# Mutating a helical minibinder against a rhodanese domain

The starting design was a 67-residue minibinder that laid two helices against a rhodanese domain-containing protein from Bacteroidota. All structures and binding effects described here were computed, and none was tested by experiment.

Target sequence: MSYENVNLKEATIIDVRTPGEFCMGCVDGSINIPLDQVPQKIEDFKNMKKPVVVCCASGGRSAQAVQFLEANGVQELYNGGRWNVVAMRMI

Starting design: SEEEIDALRAEFPRIMSRLDEEAERLYEALRREPSEEARRELEAHIGRARVLWDAMKAYLREAVRAQ

Predicted structure:
Amino acid sequence: MSYENVNLKEATIIDVRTPGEFCMGCVDGSINIPLDQVPQKIEDFKNMKKPVVVCCASGGRSAQAVQFLEANGVQELYNGGRWNVVAMRMI
Amino acid sequence: SEEEIDALRAEFPRIMSRLDEEAERLYEALRREPSEEARRELEAHIGRARVLWDAMKAYLREAVRAQ
């Protein structure tokens, strides 16, 4: 699942790291939805502007979130991997 | 130059990843043995990391704009 052709400036970017991690640095304009809260947010994900790129520290948590959300009917999701790489690509 | 910008796009994430790893170590230490000193150290690290992140973003934005 690759986001290389996704227009990141048009995407909704979700960061599933902890709030503490998010405070250290994040993609400008991204929304923090910690991984443990994702199951309660399925409808929010369905209603978000697409495409949706999900990022985290190393790609593990974002892959879990994407897999879970796709299994629950959310479309146009991409695993963005490391938030700091995504952030640098957008600059 | 475009080569310098590409190098920064690779280097800055490596720096932040090291800061993330240090924060994890400090957090684990605080969880294992709570103290005011440990909490202050973690909070200071978080603050310093944020300042550095903001500076790296500003630097890269300027380098891209000047290209």
């Amino acid at each position: 699942m690759s986001y290389e052709n996704v227009n990141l400036k048009e995407a909704t970017i979700i960061d599933v790291r902890t709030p503490g991690e998010f405070c250290m640095g994040c993609v400008d304009g991204s929304i923090n939805i910690p991984l443990d809260q994702v199951p309660q947010k399925i409808e929010d994900f369905k209603n978000m502007k697409k495409p949706v790129v999900v990022c985290c520290a190393s790609g593990g948590r974002s892959a879990q979130a994407v897999q879970f959300l796709e299994a629950n009917g959310v479309q146009e999701l991409y695993n963005g991997g490391r938030w700091n790489v995504v952030a640098m690509r957008m600059i | 130059s475009e080569e310098e910008i590409d190098a920064l796009r690779a280097e800055f994430p490596r720096i932040m990843s090291r800061l993330d790893e240090e924060a994890e170590r400090l957090y684990e230490a605080l969880r294992r043995e709570p103290s005011e000193e440990a909490r202050r150290e973690l909070e200071a690290h978080i603050g310093r990391a944020r300042v550095l992140w903001d500076a790296m973003k500003a630097y890269l934005r300027e380098a891209v704009r000047a290209q």

The binder's first helix ran across target Trp83, Asn84, Val85 and Met88 and reached Met24. Its second helix stretched from target Cys23 and Met24 to Asp28 and Ile91, with binder Trp53 in between. This design was the first template, meaning the best design so far, to which new mutations were applied.

Design 1. Lys57Arg/Leu60Lys changed a lysine that formed a salt bridge with target Asp28 and a leucine that lay against target Met88 and Ile91. Predicted binding was greatly reduced, and the binder could not be placed reliably. Arginine kept the positive charge, so the likelier culprit was the new lysine facing two nonpolar side chains.

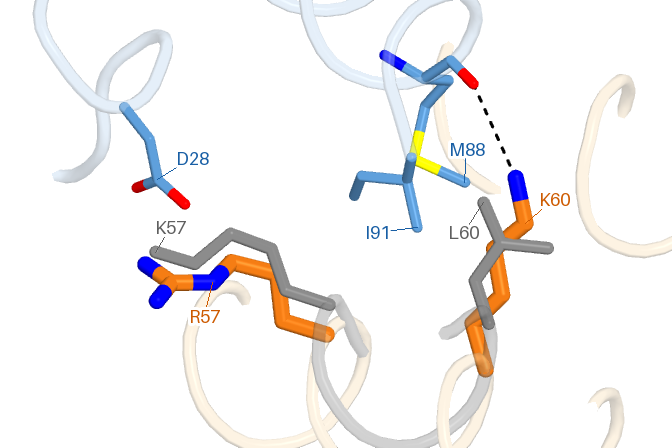
Lys57Arg/Leu60Lys, with old side chains in gray, new ones in orange, and target Asp28, Met88 and Ile91 in blue. The close-ups each come from a single predicted structure, whose polar contacts are dashed; a bond that most other predictions lack is treated as absent in the text.

Design 2. Ser17Ala/Leu19Ile replaced a serine hydrogen-bonded to target Arg82 and Asn84, and a leucine that grazed target Met24. The modelled interaction got weaker. Neither new residue held a lasting contact, and losing the serine hydroxyl was a plausible cause.

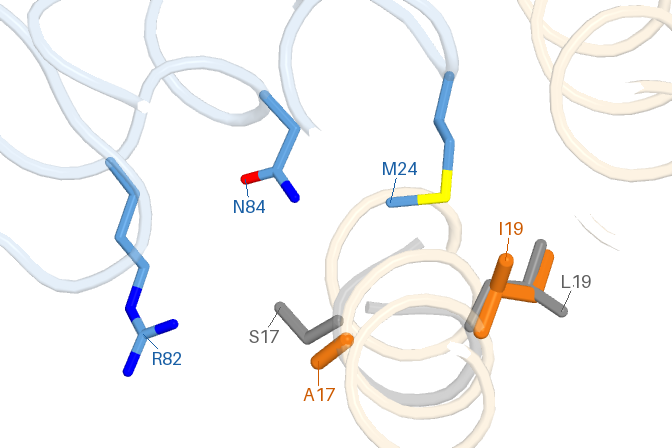
Ser17Ala/Leu19Ile beside target Met24, Arg82 and Asn84.

Design 3. Arg9Ile/Ala49Thr altered both helices. Binder Arg9 had hydrogen-bonded to the target backbone at Met88 and Ile91, while Ala49 had rested on target Met24. The pair was expected to hurt binding. With the binder's position uncertain, lost hydrogen bonds could not be distinguished from crowding by threonine.

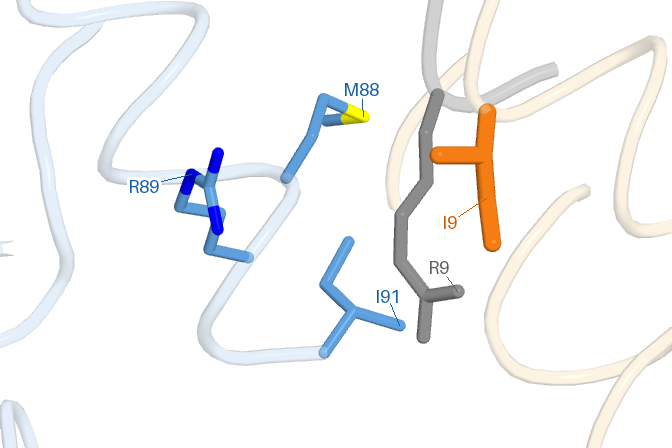
Arg9Ile near target Met88, Arg89 and Ile91.

Design 4. Ile46Ala/Lys57Leu shortened a side chain touching target Cys23 and Met24 and removed the charge paired with target Asp28. Predicted binding fell, and no dependable arrangement emerged. Less nonpolar contact, the missing salt bridge or both could have been responsible.

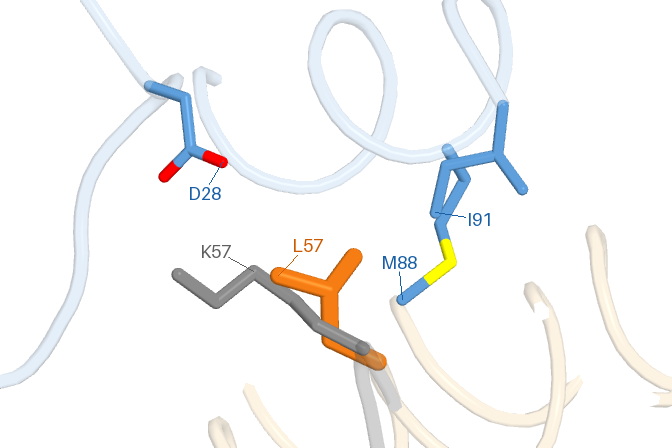
Lys57Leu with target Asp28, Met88 and Ile91.

Design 5. Leu19Met/Lys57Gly exchanged the leucine at the edge of target Met24 and the lysine that reached target Asp28 and Ile91. The modelled interaction weakened and its geometry was unclear. Glycine offers no side chain and tends to destabilize helices, either of which may have mattered.

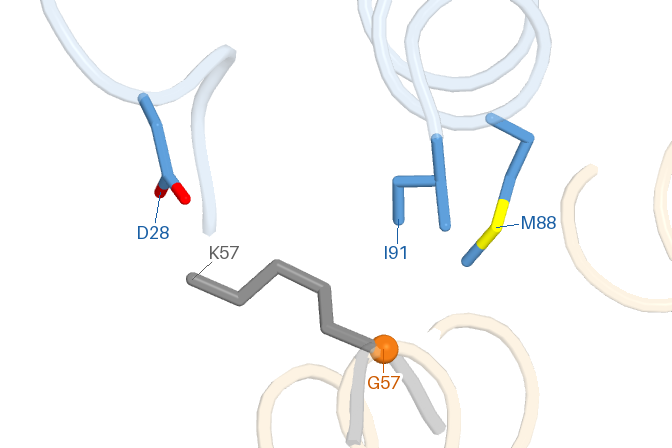
Lys57Gly opposite target Asp28, Met88 and Ile91.

Design 6. In Arg50Val/Val64Leu, the original arginine had hydrogen-bonded to the backbone of target Cys23 and leaned on Met24, while the valine had only brushed target Ile91. Predicted binding was reduced. The new contacts were uncertain, but a short valine at position 50 could not have supplied that side-chain hydrogen bond.

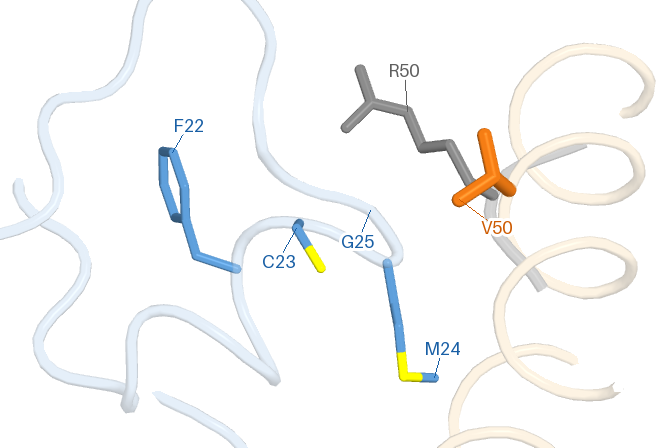
Arg50Val alongside target Phe22, Cys23, Met24 and Gly25.

Design 7. Arg9Met/Pro13Arg replaced the arginine bonded to the backbone of target Met88 and Ile91, and a proline seated on target Asn84, Val85 and Met88. Predicted binding was essentially unchanged, so the template stayed. Binder Met9 lost the hydrogen bonds but still touched Met88, and Arg13 met the same residues as proline, without its backbone hydrogen bond to Asn84. Either those bonds were dispensable or other changes offset their loss.

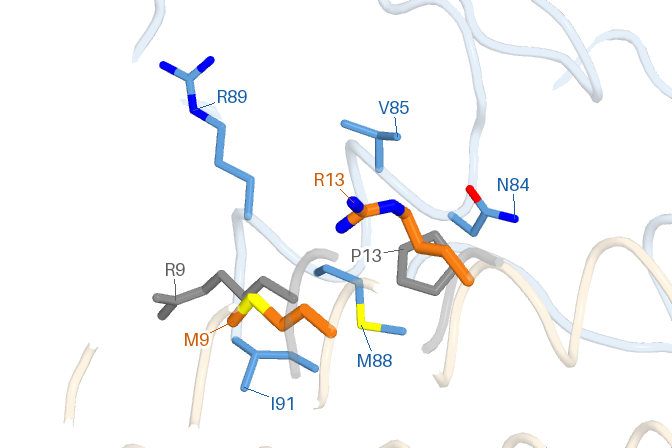
Arg9Met/Pro13Arg with target Asn84, Val85, Met88 and Ile91.

Design 8. Arg9Ile/Leu60Met changed two residues that approached target Met88 and Ile91 from different helices. The modelled interaction got weaker, leaving no trustworthy placement. Isoleucine at position 9 had now appeared in two setbacks, though never alone.

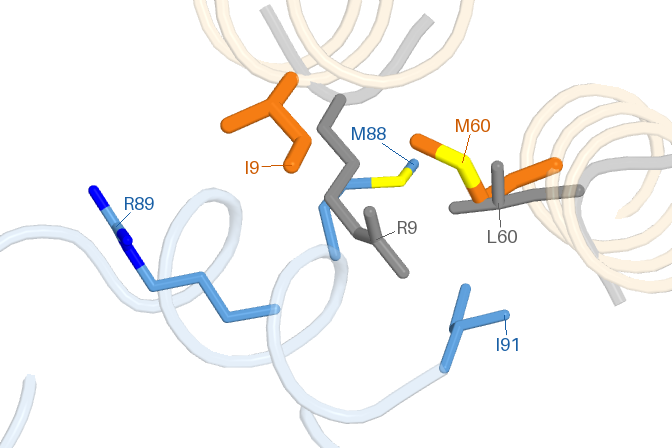
Arg9Ile/Leu60Met around target Met88, Arg89 and Ile91.

Design 9. Trp53Tyr/Lys57Arg swapped the central tryptophan and the lysine paired with target Asp28. The tryptophan had touched target Gly25, Trp83, Asn84, Ala87 and Met88 and hydrogen-bonded to the backbone of Cys26. These conservative mutations were expected to hurt. The complex was poorly defined, but tyrosine probably could not match both the breadth of the indole ring and its hydrogen-bond geometry.

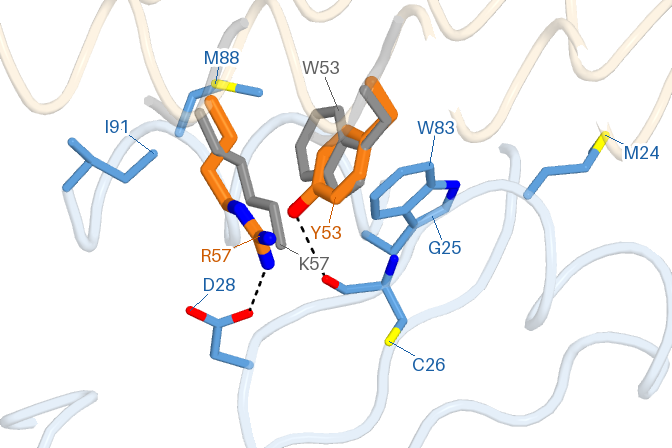
Trp53Tyr/Lys57Arg among target Gly25, Cys26, Asp28, Trp83 and Met88.

Design 10. Arg9Trp/Trp53Ile put a bulky ring where arginine had met target Met88 and Ile91, and removed the ring between target Gly25 and Trp83. Predicted binding dropped sharply, with no credible binding orientation. This again suggested a need for the central tryptophan, although the mutation at position 9 may have added to the damage.

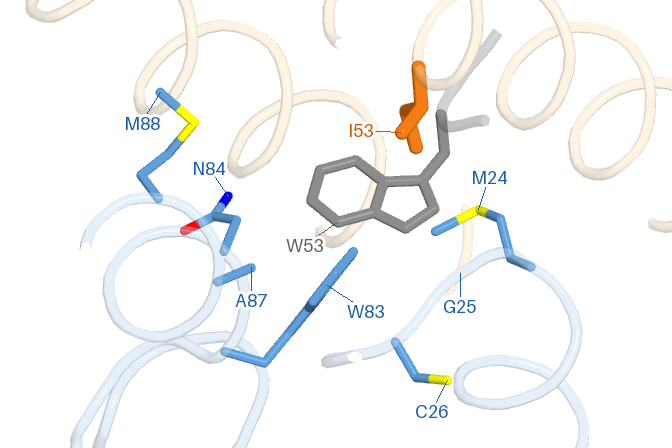
Trp53Ile amid target Gly25, Cys26, Trp83, Ala87 and Met88.

Design 11. Ile46Thr/Val64Ala trimmed the isoleucine on target Cys23 and Met24 and the valine skimming target Ile91. The result was a weaker modelled interaction of uncertain structure. Smaller, more polar threonine may have covered the methionine less well.

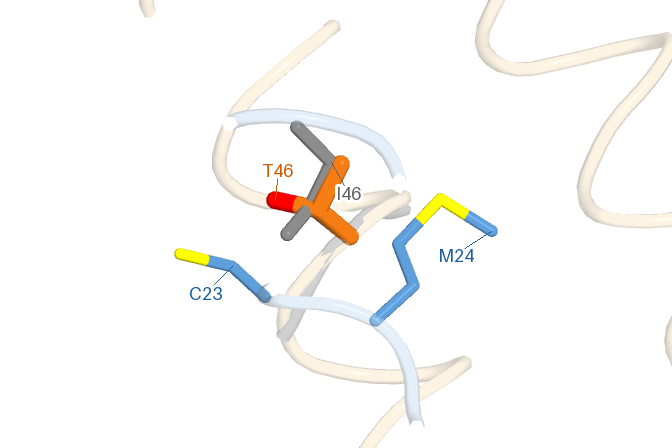
Ile46Thr next to target Cys23 and Met24.

Design 12. Phe12Trp/Arg50Leu enlarged a ring resting on target Met88 and replaced the arginine bonded to the backbone of target Cys23. Together they were expected to hurt badly. No reliable complex showed why, but crowding near Met88 and the lost hydrogen bond were both candidates.

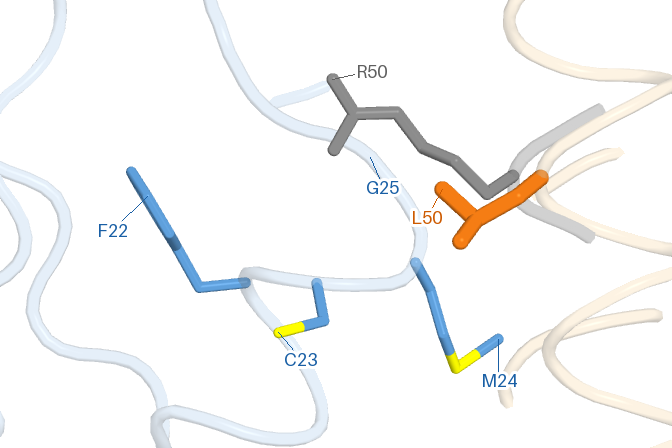
Arg50Leu overlaid on the template's pose, with target Phe22, Cys23, Met24 and Gly25.

Design 13. Arg9Val/Lys57His replaced the arginine that reached the backbone of target Met88 and Ile91 and the lysine bridging to target Asp28. Predicted binding declined. Binder Val9 still touched Met88 and His57 touched Ile91, but the hydrogen bonds and salt bridge were gone, and binder Leu60 lost hold of both nonpolar residues. A new contact between binder Val64 and Ile91 apparently did not compensate.

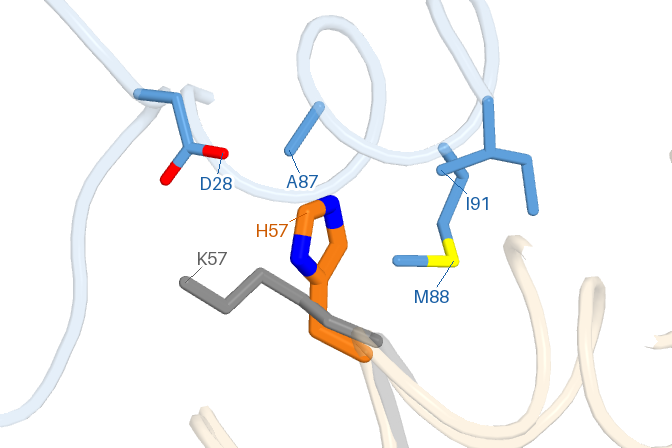
Lys57His beside target Asp28, Ala87, Met88 and Ile91.

Design 14. Asp20Leu/Lys57Tyr removed two charges: an aspartate in light contact with target Met24, Trp83 and Asn84, and the lysine facing target Asp28. The modelled interaction became much weaker, and the binder's placement was doubtful. Every replacement of Lys57 had fared poorly, even arginine, hinting that shape mattered as well as charge, though each came with a second mutation.

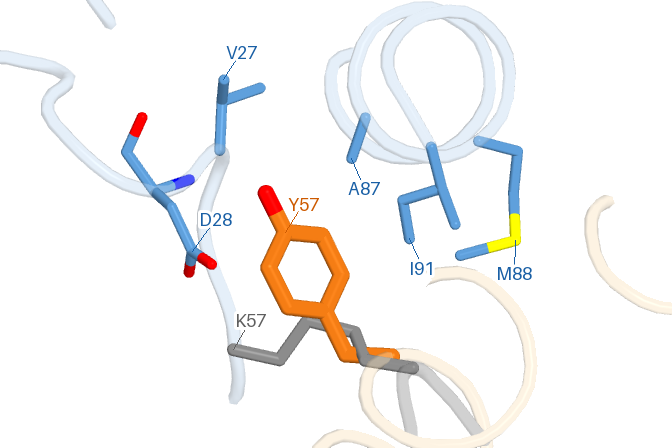
Lys57Tyr superimposed on the template's pose, near target Asp28, Met88 and Ile91.

Design 15. Leu19Lys/Ala23His changed two neighbors of target Met24, the leucine that grazed it and the small alanine that sat against it. Predicted binding was greatly improved, and this became the template. Binder His23 reached target Gly20 and Glu21 as well as Met24, while Lys19 stayed peripheral. Binder Asp20 gained a salt bridge with target Arg17 and binder Ile46 picked up target Gly20, although Trp53 lost touch with target Asn84. The histidine ring probably filled unused space, but its effect was not separated from the lysine's.

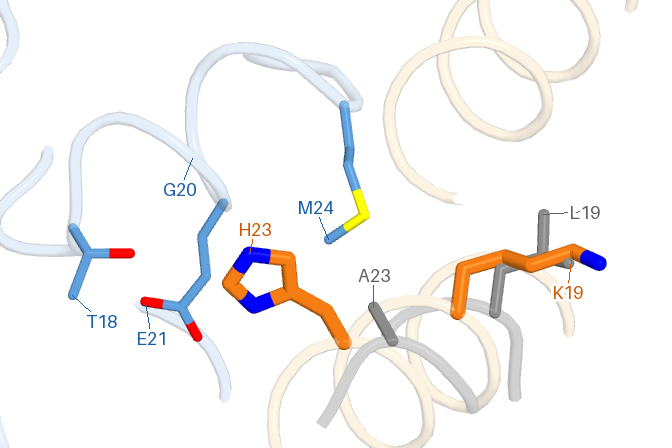
Leu19Lys/Ala23His with target Thr18, Gly20, Glu21 and Met24.

Design 16. On the new template, Ile46Lys/Arg61Leu replaced the isoleucine covering target Gly20, Cys23 and Met24 and an arginine salt-bridged to target Asp28. Predicted binding was reduced. Binder Lys46 kept Cys23 and Met24 but missed Gly20, Leu61 touched target Ile91 in place of Asp28, and His23 slipped off target Glu21. Thinner coverage of this patch and the lost charge pair may both have contributed.

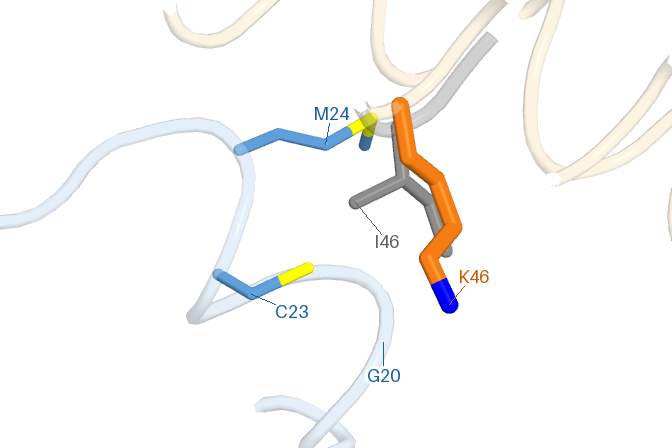
Ile46Lys facing target Gly20, Cys23 and Met24.

Design 17. His23Trp/Leu60Ile enlarged the ring on target Gly20, Glu21 and Met24 and reshaped the side chain on target Met88 and Ile91. The modelled interaction held about level, and neither mutation was kept. Binder Trp23 traded target Gly20 for Thr18, Ile60 retained both partners, and Arg50 gained a backbone-to-backbone hydrogen bond with target Met24. Both positions seemed to tolerate a related side chain.

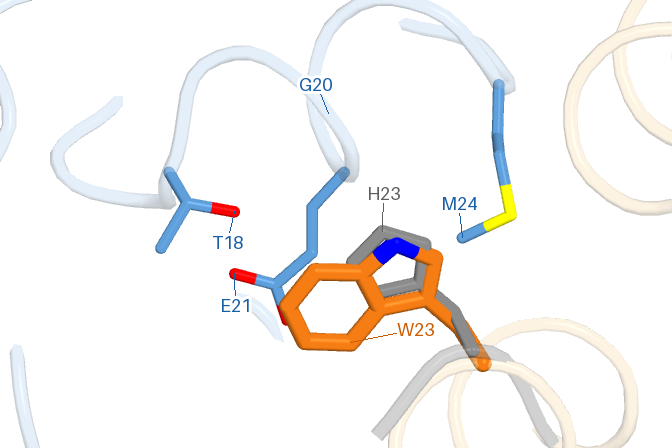
His23Trp against target Thr18, Gly20, Glu21 and Met24.

Design 18. Glu2Gln/Pro13Ile changed a glutamate with no regular target contact and the proline on target Asn84, Val85 and Met88. The pair was expected to help, and both mutations were kept. Binder Gln2 remained off the interface, while Ile13 preserved proline's partners and its backbone hydrogen bond to Asn84. The contacts thus did not explain the gain, though isoleucine may have allowed a more regular helix while keeping the site nonpolar.

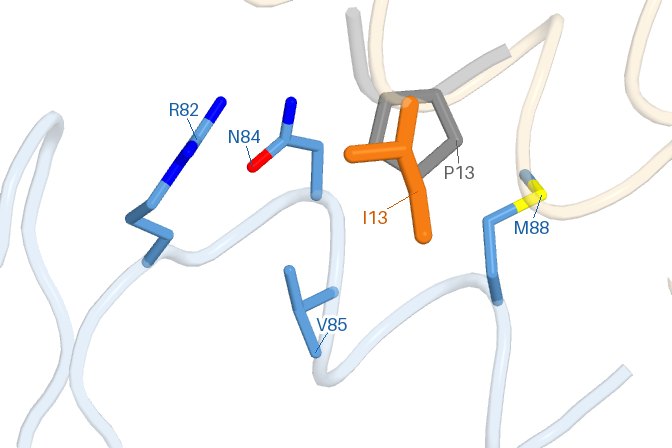
Pro13Ile near target Arg82, Asn84, Val85 and Met88.

Design 18 was the best overall. It carried Glu2Gln/Pro13Ile/Leu19Lys/Ala23His, with a confidently modelled interface and predicted binding far better than at the start.

Final design: SQEEIDALRAEFIRIMSRKDEEHERLYEALRREPSEEARRELEAHIGRARVLWDAMKAYLREAVRAQ

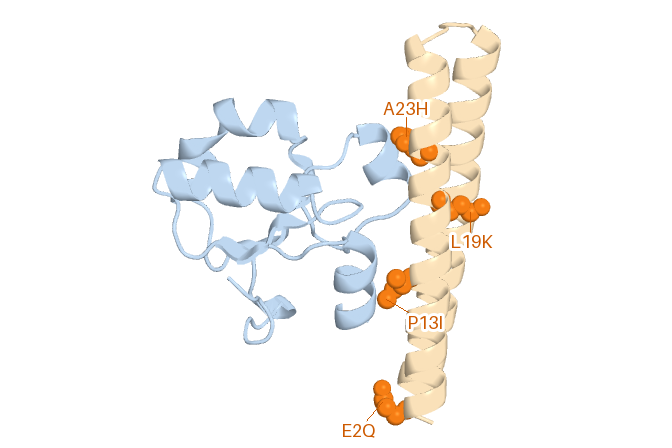
The final complex, with the target in pale blue, the binder in pale orange and the side chains of Glu2Gln/Pro13Ile/Leu19Lys/Ala23His as orange spheres.

Against this target, the predictions favored covering two methionines, with binder Trp53 between them. Target Met88 was surrounded by binder Phe12, Ile13 and a leucine or isoleucine at position 60. Target Met24 was covered by binder Ile46, Ala49 and a ring at position 23, histidine or tryptophan, that extended the interface to target Glu21.

Around that core, the favored designs kept specific polar partners: binder Ser17 with target Asn84, binder Asp20 with target Arg17, binder Arg50 with the backbone of target Cys23, and binder Lys57 and Arg61 with target Asp28. Position 9 appeared to prefer a long, flexible side chain such as arginine or methionine.

Because mutations came in pairs, these single-position preferences remain inferences. Within that limit, the predictions argued against shrinking Trp53, making position 46 small or polar, putting a charge at position 60, or trading the salt bridges and the hydrogen bonds of Ser17 and Arg50 for nonpolar side chains.